Editing a nanobody against a TusE/DsrC/DsvC family sulfur relay protein, one trial at a time

The target is a TusE/DsrC/DsvC family sulfur relay protein from Thermanaerosceptrum fracticalcis, and the sequence used may be only one domain of it. The binder is a nanobody of 126 residues. Structures and outcomes alike here are computed, not measured; the predictions may be mistaken, and whether any of these designs really binds is unknown. Residues are numbered sequentially along each chain as shown, not by an antibody scheme.

Target sequence: MAMARMDREGYLVDWSEWDEEVAQVLARDEGIEHLTEKHWLVISFIRNYYEDFQQIPSLRKICTHTGLNTLEIYRLFPSGPVRGPCRIAGLSSLSGC
Starting nanobody: QVQLVESGGGLVQAGDSLRLSCAASGRISGGVVIGWFRQALGKEREFVAVIVWNNGKTYYTDSVKGRFTISRDNAKNTVYLQMNSLKPEDTAVYYCARGIYLGPEALPRPEGYDYWGQGTQVTVSS

Folding the sequences together gives this model.
């Protein structure tokens, strides 16, 4: 798999280049060795939400729709419960990450 | 509210081809997967093929690789399973299924799919 382009802050430049392998690269940079099903539940929710609303969901919305509590999400994403999974989902600071 | 309607099943001879269709209602976001499972009489439901809506990437169980092709028509919200070189062991009820993408390890597991069609019978005689 070819390296997708990242900006200076480590965000994916081109949304259309995102795939599961790009997500794994971003996750490893975030200190996550392996994306589990719970990780994917959050990541996929964020991507689907953004496609529907062109906005990043709040932490409360993430918890409500995934069934995970805030502690679980903090444990899954060490860099932050919204910022971490938002970046891994291929969204940037311009999207509100 | 999500409905999946399969069609295209039937009785064919070994070596024939058949195309199954799955018409999906509702919005299909990129983090959705839609695929096919099959269940032969007296056996457990088994994974056949899946397409990841985000990028169109496809996955197949080993026994159908090279013979079956999953594809989609975004305009019609429809997923197809083209089944070539059919064998008697392909005889089963084929189910269309939809779920959220939960990573590659979840793709072959029926438990990762929230919505299922009613199924369509495929019978391959020798």
């Amino acid at each position: 798999m070819a390296m997708a382009r990242m900006d200076r802050e480590g965000y994916l430049v081109d949304w259309s280049e995102w795939d599961e392998e790009v997500a794994q690269v971003l996750a490893r940079d975030e200190g996550i060795e392996h994306l589990t099903e719970k990780h994917w539940l959050v990541i996929s929710f964020i991507r689907n939400y953004y496609e529907d609303f062109q906005q990043i969901p709040s932490l409360r919305k993430i918890c409500t729709h995934t069934g995970l509590n805030t502690l679980e999400i903090y444990r899954l994403f060490p860099s932050g419960p919204v910022r971490g999974p938002c970046r891994i989902a291929g969204l940037s600071s311009l999207s509100g990450c | 509210q999500v409905q999946l309607v399969e069609s295209g099943g039937g009785l064919v001879q070994a070596g024939d081809s058949l195309r199954l269709s799955c018409a999906a209602s509702g919005r299909i976001s990129g983090g959705v997967v839609i695929g096919w499972f099959r269940q032969a009489l007296g056996k457990e439901r088994e994974f056949v093929a899946v397409i990841v809506w985000n990028n169109g990437k496809t996955y197949y169980t080993d026994s159908v690789k090279g013979r079956f092709t999953i594809s989609r028509d975004n305009a019609k919200n429809t997923v197809y399973l083209q089944m070539n070189s059919l064998k008697p062991e392909d005889t089963a009820v084929y189910y269309c299924a939809r779920g959220i993408y939960l990573g590659p390890e979840a793709l072959p597991r029926p438990e990762g799919y929230d919505y299922w069609g009613q199924g369509t019978q495929v019978t391959v005689s020798s």

In the starting model, the nanobody sat on a mostly helical face of the target. From CDR1, Arg27 formed a salt bridge with target Asp52, Ser29 packed against Asn48 and hydrogen-bonded to Asp52, and the backbones of Gly30 and Gly31 hydrogen-bonded to Glu51 and Asn48. From CDR2, Asn54 lay against Trp18 and reached Arg47, while Asn55 hydrogen-bonded to Glu20. CDR3 supplied the greasy part: Ile100 on Ser44, Tyr101 on Trp40, Leu102 on Leu41 and Ala106 on Glu37, with Arg109 in a salt bridge to Glu37. Each trial below changed the parent, meaning the best design so far, and a change was kept only if it beat that parent.

Trial 1 combined G30A in CDR1 with K57Y in CDR2. It was far inferior by the score, and the parent stayed. Gly30 had given a backbone hydrogen bond to target Glu51, and Lys57 had sat at the edge near Glu20 and Glu21; the model could no longer place either new residue reliably. Swapping a positive lysine for a neutral tyrosine beside two acids may have hurt, but the pair was not separated.

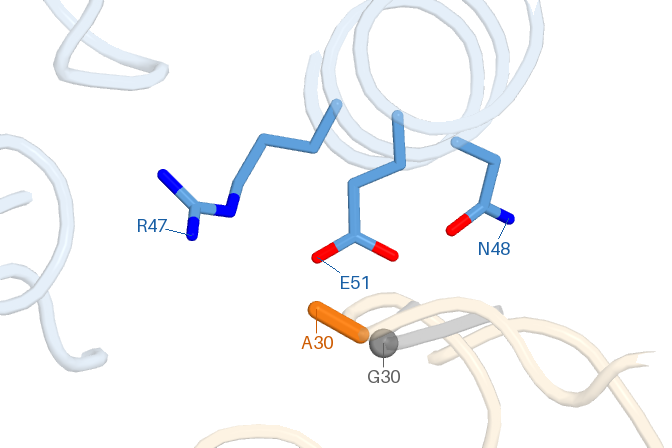
G30A with target residues Arg47, Asn48 and Glu51, the old side chain in gray, the new one in orange and the target in blue. Dashes in these pictures mark polar contacts in a single prediction; the description keeps to bonds found in a majority of the models.

Trial 2 made four CDR3 substitutions: L102H, G103I, A106Y and R109F. The set was computed to be strongly unfavorable, so nothing was carried forward. The parent's Leu102 had packed on Leu41, Ala106 on Glu37, and Arg109 had paired with Glu37, with Gly103 just reaching Trp40. None of the replacements had a dependable position. Losing the arginine's charge opposite Glu37 is one plausible cause among several.

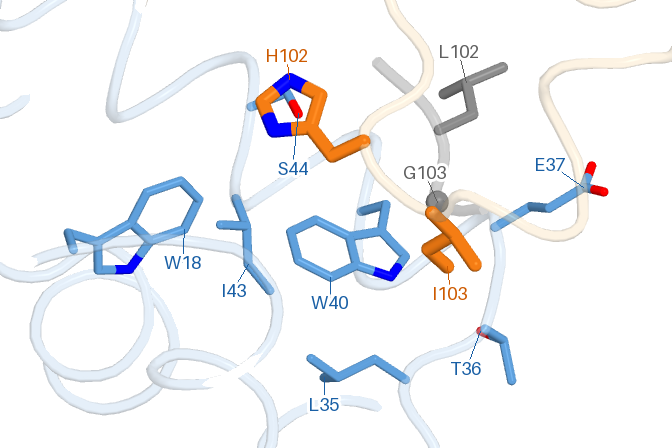
L102H and G103I, laid onto the earlier design's pose, near target residues Leu35, Glu37, Trp40 and Ser44.

Trial 3 was R109S alone. It was inferior by the score, though not drastically, and the parent was retained. Arg109 had formed a salt bridge with target Glu37, whereas Ser109 kept no lasting contact. Serine is short and uncharged, so the lost charge pairing probably explains the drop.

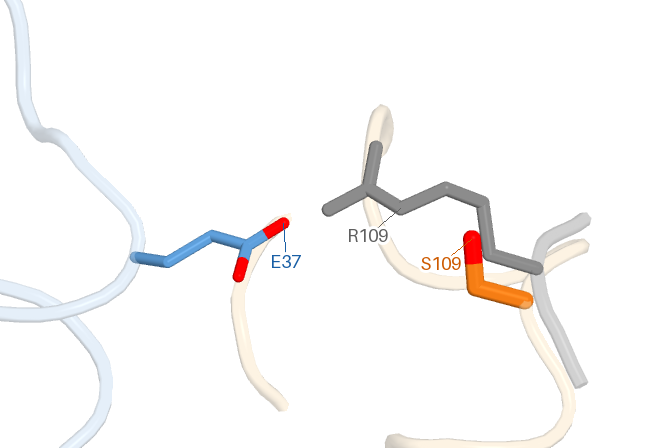
R109S beside target residue Glu37.

Trial 4 was Y101H, also in CDR3. By the score it was level with the parent, which therefore stayed in place. Tyr101 had packed on target Trp40 and hydrogen-bonded through its backbone to Ser44. His101 kept that backbone bond but moved its packing and a new hydrogen bond to Glu20, while Pro104 came to rest on Glu20 and Trp40. These gains may have roughly offset the lost tyrosine packing.

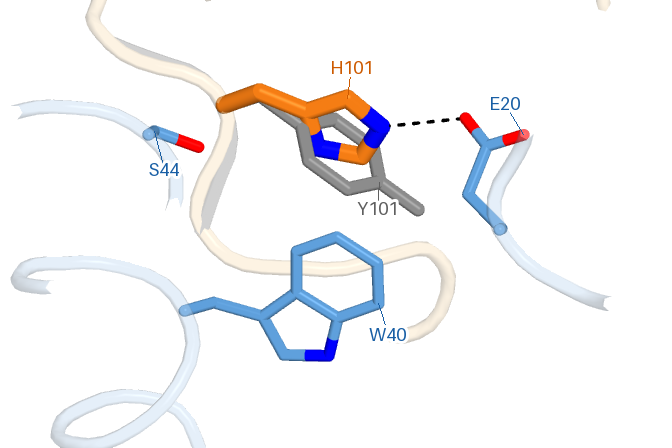
Y101H with target residues Glu20, Trp40 and Ser44.

Trial 5 joined S29F, N54I, L102P and E105S. The combination was far inferior by the score and was dropped. Before, Ser29 had touched Asn48 and Asp52, Asn54 had met Trp18 and Arg47, Leu102 had covered Leu41, and Glu105 had been a marginal neighbor of His34. Afterward none was placed with confidence. Phenylalanine and isoleucine cannot replace the side-chain hydrogen bonds of serine and asparagine, which may have contributed, but no single substitution can be blamed.

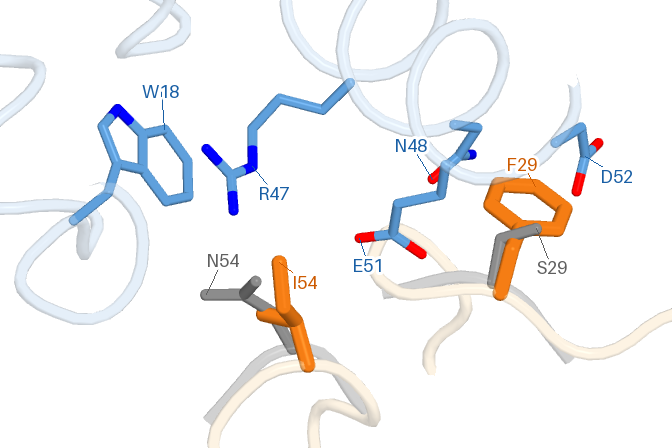
S29F and N54I, laid onto the earlier design's pose, around target residues Trp18, Arg47, Asn48, Glu51 and Asp52.

Trial 6 tested G103F by itself. It was computed to be highly unfavorable, and the parent stood. Gly103 had only grazed target Trp40, and Phe103 had no trustworthy placement. Since glycine has no side chain, the likeliest reason is that a large ring did not fit in this tight stretch of CDR3.

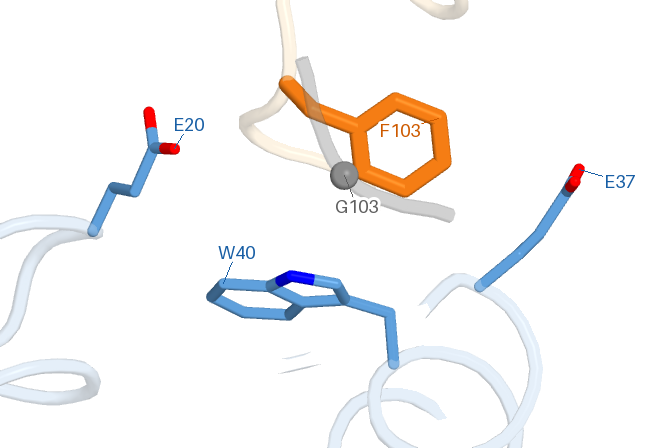
G103F near target residues Glu20, Glu37 and Trp40.

Trial 7 was Y101M. It proved far inferior by the score, and the parent was kept. The tyrosine's packing on Trp40 and backbone bond to Ser44 gave way to a methionine the model could not settle. Methionine is hydrophobic but not aromatic, which suggests that a ring matters beside Trp40.

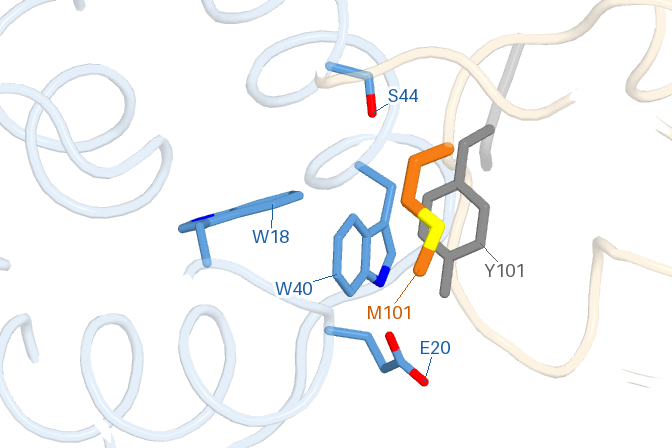
Y101M with target residues Trp18, Glu20, Trp40 and Ser44.

Trial 8 paired G103Y with P104L. The pair was far inferior by the score and went no further. Gly103 and Pro104 had each made only slight contact with target Trp40, and neither replacement held a clear position. Tyrosine's bulk at 103 is a reasonable suspect, though P104L was never tested apart from it.

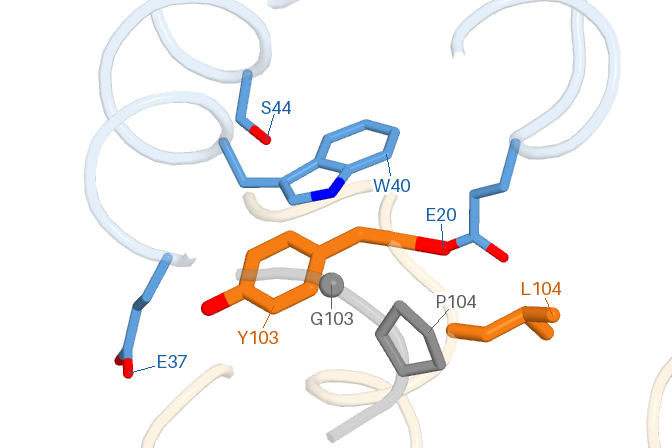
G103Y and P104L near target residues Glu20, Glu37, Trp40 and Ser44.

Trial 9 brought together V32I, N54I, L102Y and A106K. It was computed to be very unfavorable, leaving the parent unchanged. Val32 had been close to Asn48, Asn54 had bonded to Arg47 and packed on Trp18, Leu102 had covered Leu41, and Ala106 had lain against Glu37. All four new side chains lacked a reliable pose. Isoleucine at 54 gave up polar bonding to Arg47, but its share of the loss is unknown.

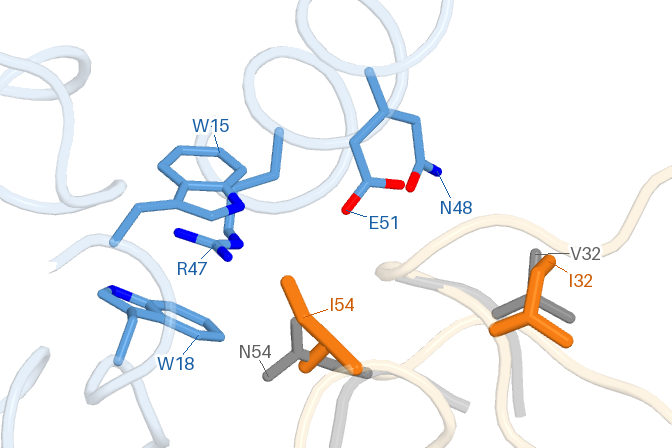
N54I and V32I around target residues Trp15, Trp18, Arg47, Asn48 and Glu51.

Trial 10 coupled R27H in CDR1 with P104T in CDR3. The result was inferior by the score, and the parent remained. Arg27 had made a salt bridge with target Asp52, while His27 merely brushed Glu51 and Asp52. Thr104 had no stable contact, although Ser29 gained a hydrogen bond to Asn48. Histidine usually carries less positive charge than arginine, a likely handicap beside two acids, with P104T a possible contributor.

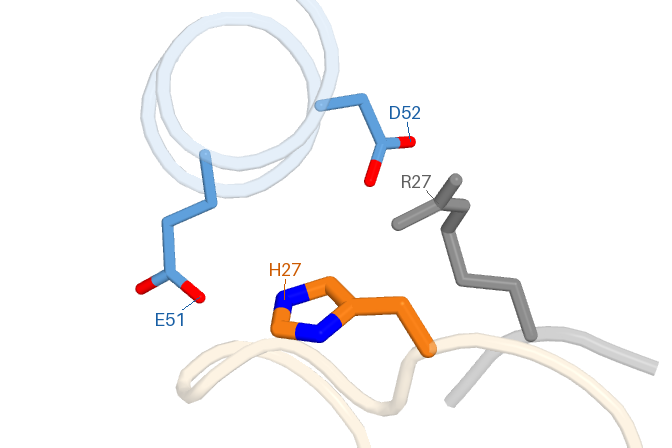
R27H with target residues Glu51 and Asp52.

Trial 11 was the single substitution L102M. It was far inferior by the score and was not adopted. Leu102 had packed on target Leu41; Met102 was not confidently placed. Both side chains are hydrophobic, so greasiness alone was evidently not enough. Leucine's more compact shape may matter, but the contacts do not show why the penalty was so large.

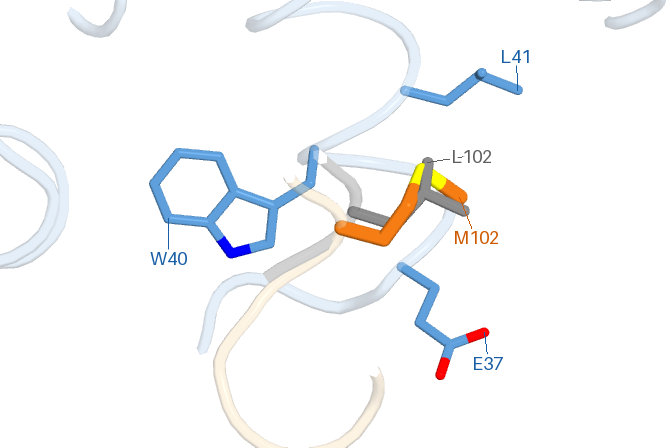
L102M near target residues Glu37, Trp40 and Leu41.

Trial 12 put G30S together with L102F. It was computed to be severely unfavorable, and the parent carried on. Gly30's backbone bond to Glu51 and Leu102's packing on Leu41 were both replaced by uncertain placements. The larger, flat ring at 102 may have fitted poorly against Leu41, but this trial could not separate it from G30S.

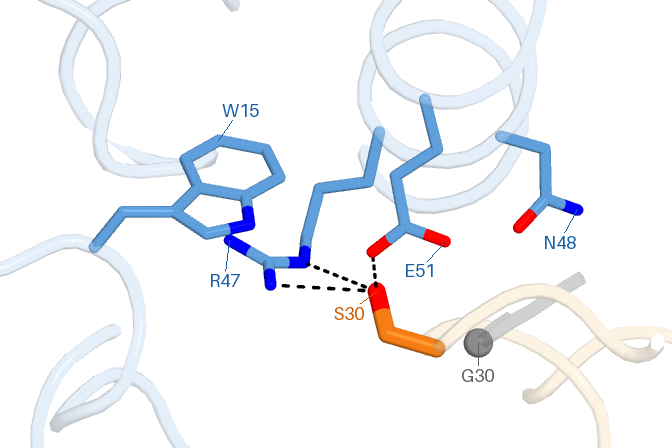
G30S with target residues Trp15, Arg47, Asn48 and Glu51.

Trial 13 combined S29Y, G30S, G103S and E105S. The group was far inferior by the score and was set aside. Ser29 had touched Asn48 and Asp52, Gly30 had bonded to Glu51 through its backbone, and Gly103 and Glu105 had been peripheral, near Trp40 and His34. No new residue had a firm position. A tyrosine is much larger than the serine that had fitted at 29, one possible cause in a mixed set.

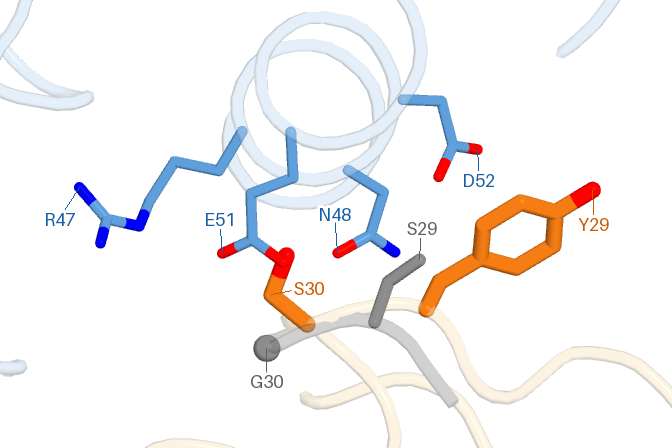
S29Y and G30S, laid onto the earlier design's pose, near target residues Arg47, Asn48, Glu51 and Asp52.

Trial 14 was Y101E. It was far inferior by the score, so the parent held. Tyr101's contacts with Trp40 and Ser44 were replaced by a glutamate with no credible pose. Glutamate lacks a ring and brings negative charge close to target Glu20, so it likely suited this spot badly.

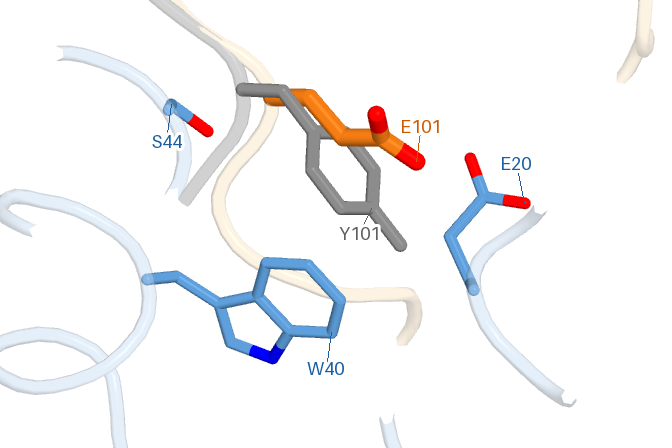
Y101E, laid onto the earlier design's pose, with target residues Glu20, Trp40 and Ser44.

Trial 15 was I100Y in CDR3. It was superior by the score and became the new parent. Ile100 had packed only on target Ser44, whereas Tyr100 spread over Leu41, Ser44, Phe45 and Asn48. Ser29 also gained a hydrogen bond to Asn48 and packing on Glu51, while Gly31 lost its backbone bond to Asn48. The larger aromatic surface probably accounts for the predicted gain.

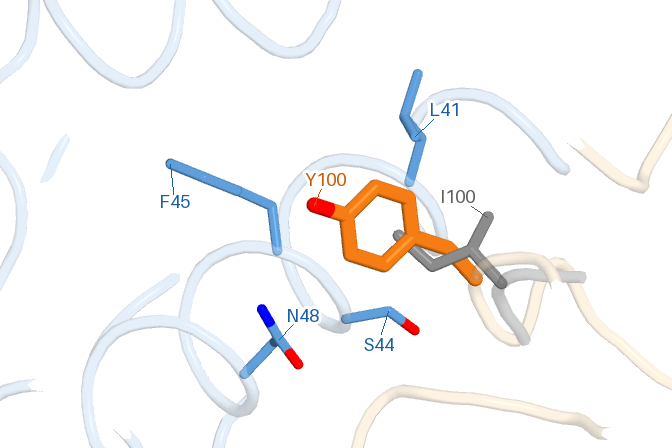
I100Y against target residues Leu41, Ser44, Phe45 and Asn48.

Trial 16 added G30S and N54S to that parent. The pair was computed to be favorable, and both substitutions were carried forward. Ser30 kept the backbone bond to Glu51 and added side-chain hydrogen bonds to Arg47 and Glu51. Ser54 gave up Asn54's bonds to Arg47 and the backbone of Trp18, but packed on Trp18 and Asp19 and bonded to Glu20. Nearby, Asn55 gained contact with Asp19. Small hydroxyl side chains seem to suit this polar patch, though the gain cannot be divided between the two.

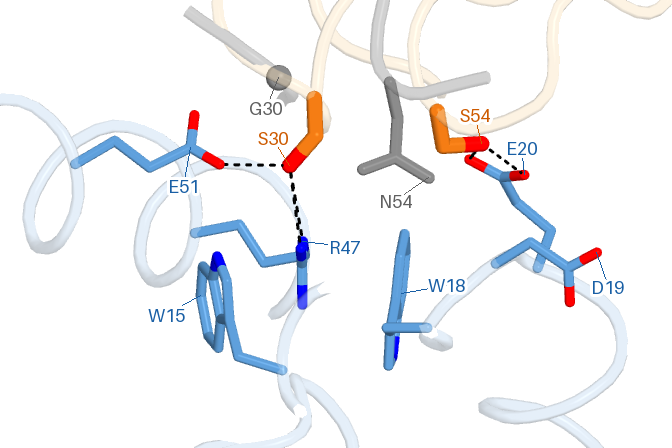
N54S and G30S among target residues Trp18, Asp19, Glu20, Arg47 and Glu51.

Trial 17 tried S29Y, Y101M, G103L and A106P on the updated parent. It was far inferior by the score, and none was kept. Ser29 had bonded to Asn48 and Glu51, Tyr101 had packed on Glu20 and Trp40, and Gly103 and Ala106 had sat lightly by Trp40 and Glu37. All four replacements were poorly defined. Y101M had already failed alone, so losing the ring probably contributed here too.

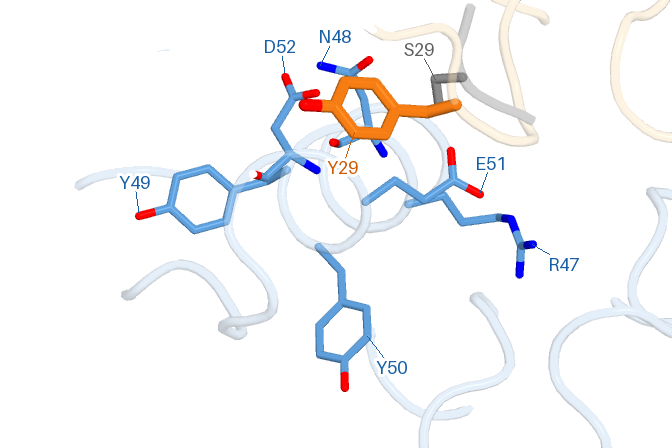
S29Y, laid onto the earlier design's pose, near target residues Arg47, Asn48, Glu51 and Asp52.

Trial 18 comprised V32T, N55D, Y101F and P110E. The set was superior by the score and became the parent. Thr32 gained a hydrogen bond to Asn48 where Val32 had only been nearby. Phe101 retained the packing on Glu20 and Trp40 and the backbone bond to Ser44, so the ring appears to matter more than tyrosine's hydroxyl. Asp55 still packed on Asp19 but set like charges close together, a probable cost, and residue 110 touched nothing steadily before or after. Ser54 lost its contacts with Asp19 and Glu20. The credit belongs to the set.

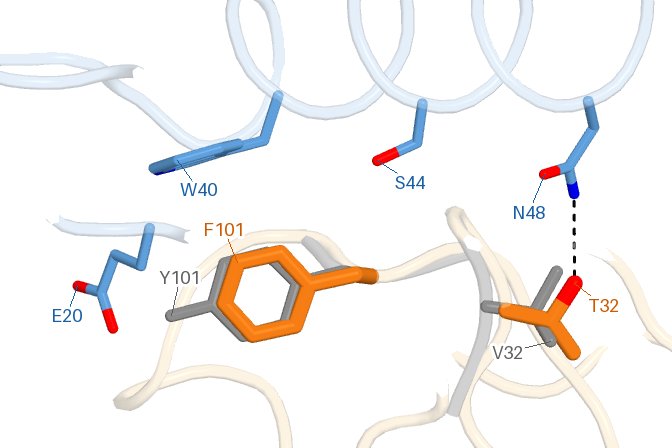
Y101F and V32T with target residues Glu20, Trp40, Ser44 and Asn48.

The best design was therefore the one from trial 18, carrying I100Y, G30S, N54S, V32T, N55D, Y101F and P110E, and it was predicted to be far superior to the start.

Final nanobody: QVQLVESGGGLVQAGDSLRLSCAASGRISSGTVIGWFRQALGKEREFVAVIVWSDGKTYYTDSVKGRFTISRDNAKNTVYLQMNSLKPEDTAVYYCARGYFLGPEALPREEGYDYWGQGTQVTVSS

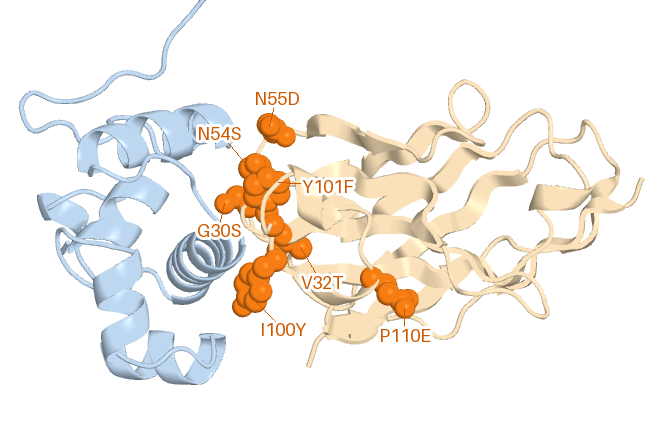
The whole final complex, with the target in pale blue, the binder in pale orange and the side chains that differ from the start as orange spheres.

What do the predictions favor against this target? In CDR3, they favor a broad aromatic at 100 over Leu41, Ser44, Phe45 and Asn48, and an aromatic at 101 beside Trp40: phenylalanine and tyrosine served well, histidine held level, and methionine and glutamate failed. Leucine should stay at 102, since even methionine was heavily penalized. Glycine is the safe choice at 103, where phenylalanine alone was costly and every other replacement fell in a losing set. Arginine at 109 answers Glu37, and arginine at 27 suits the acids Glu51 and Asp52, though the case at 27 rests on a paired trial. In CDR1 and CDR2, small polar side chains fit best: serine at 29, 30 and 54, and threonine at 32, with the last three supported only by combined trials. Bulky aromatics at 29 and isoleucine at 54 appeared only in failing sets, so they are best avoided without being proven culprits. Aspartate at 55 was tolerated in a winning set, but its closeness to Asp19 makes it a doubtful feature to copy.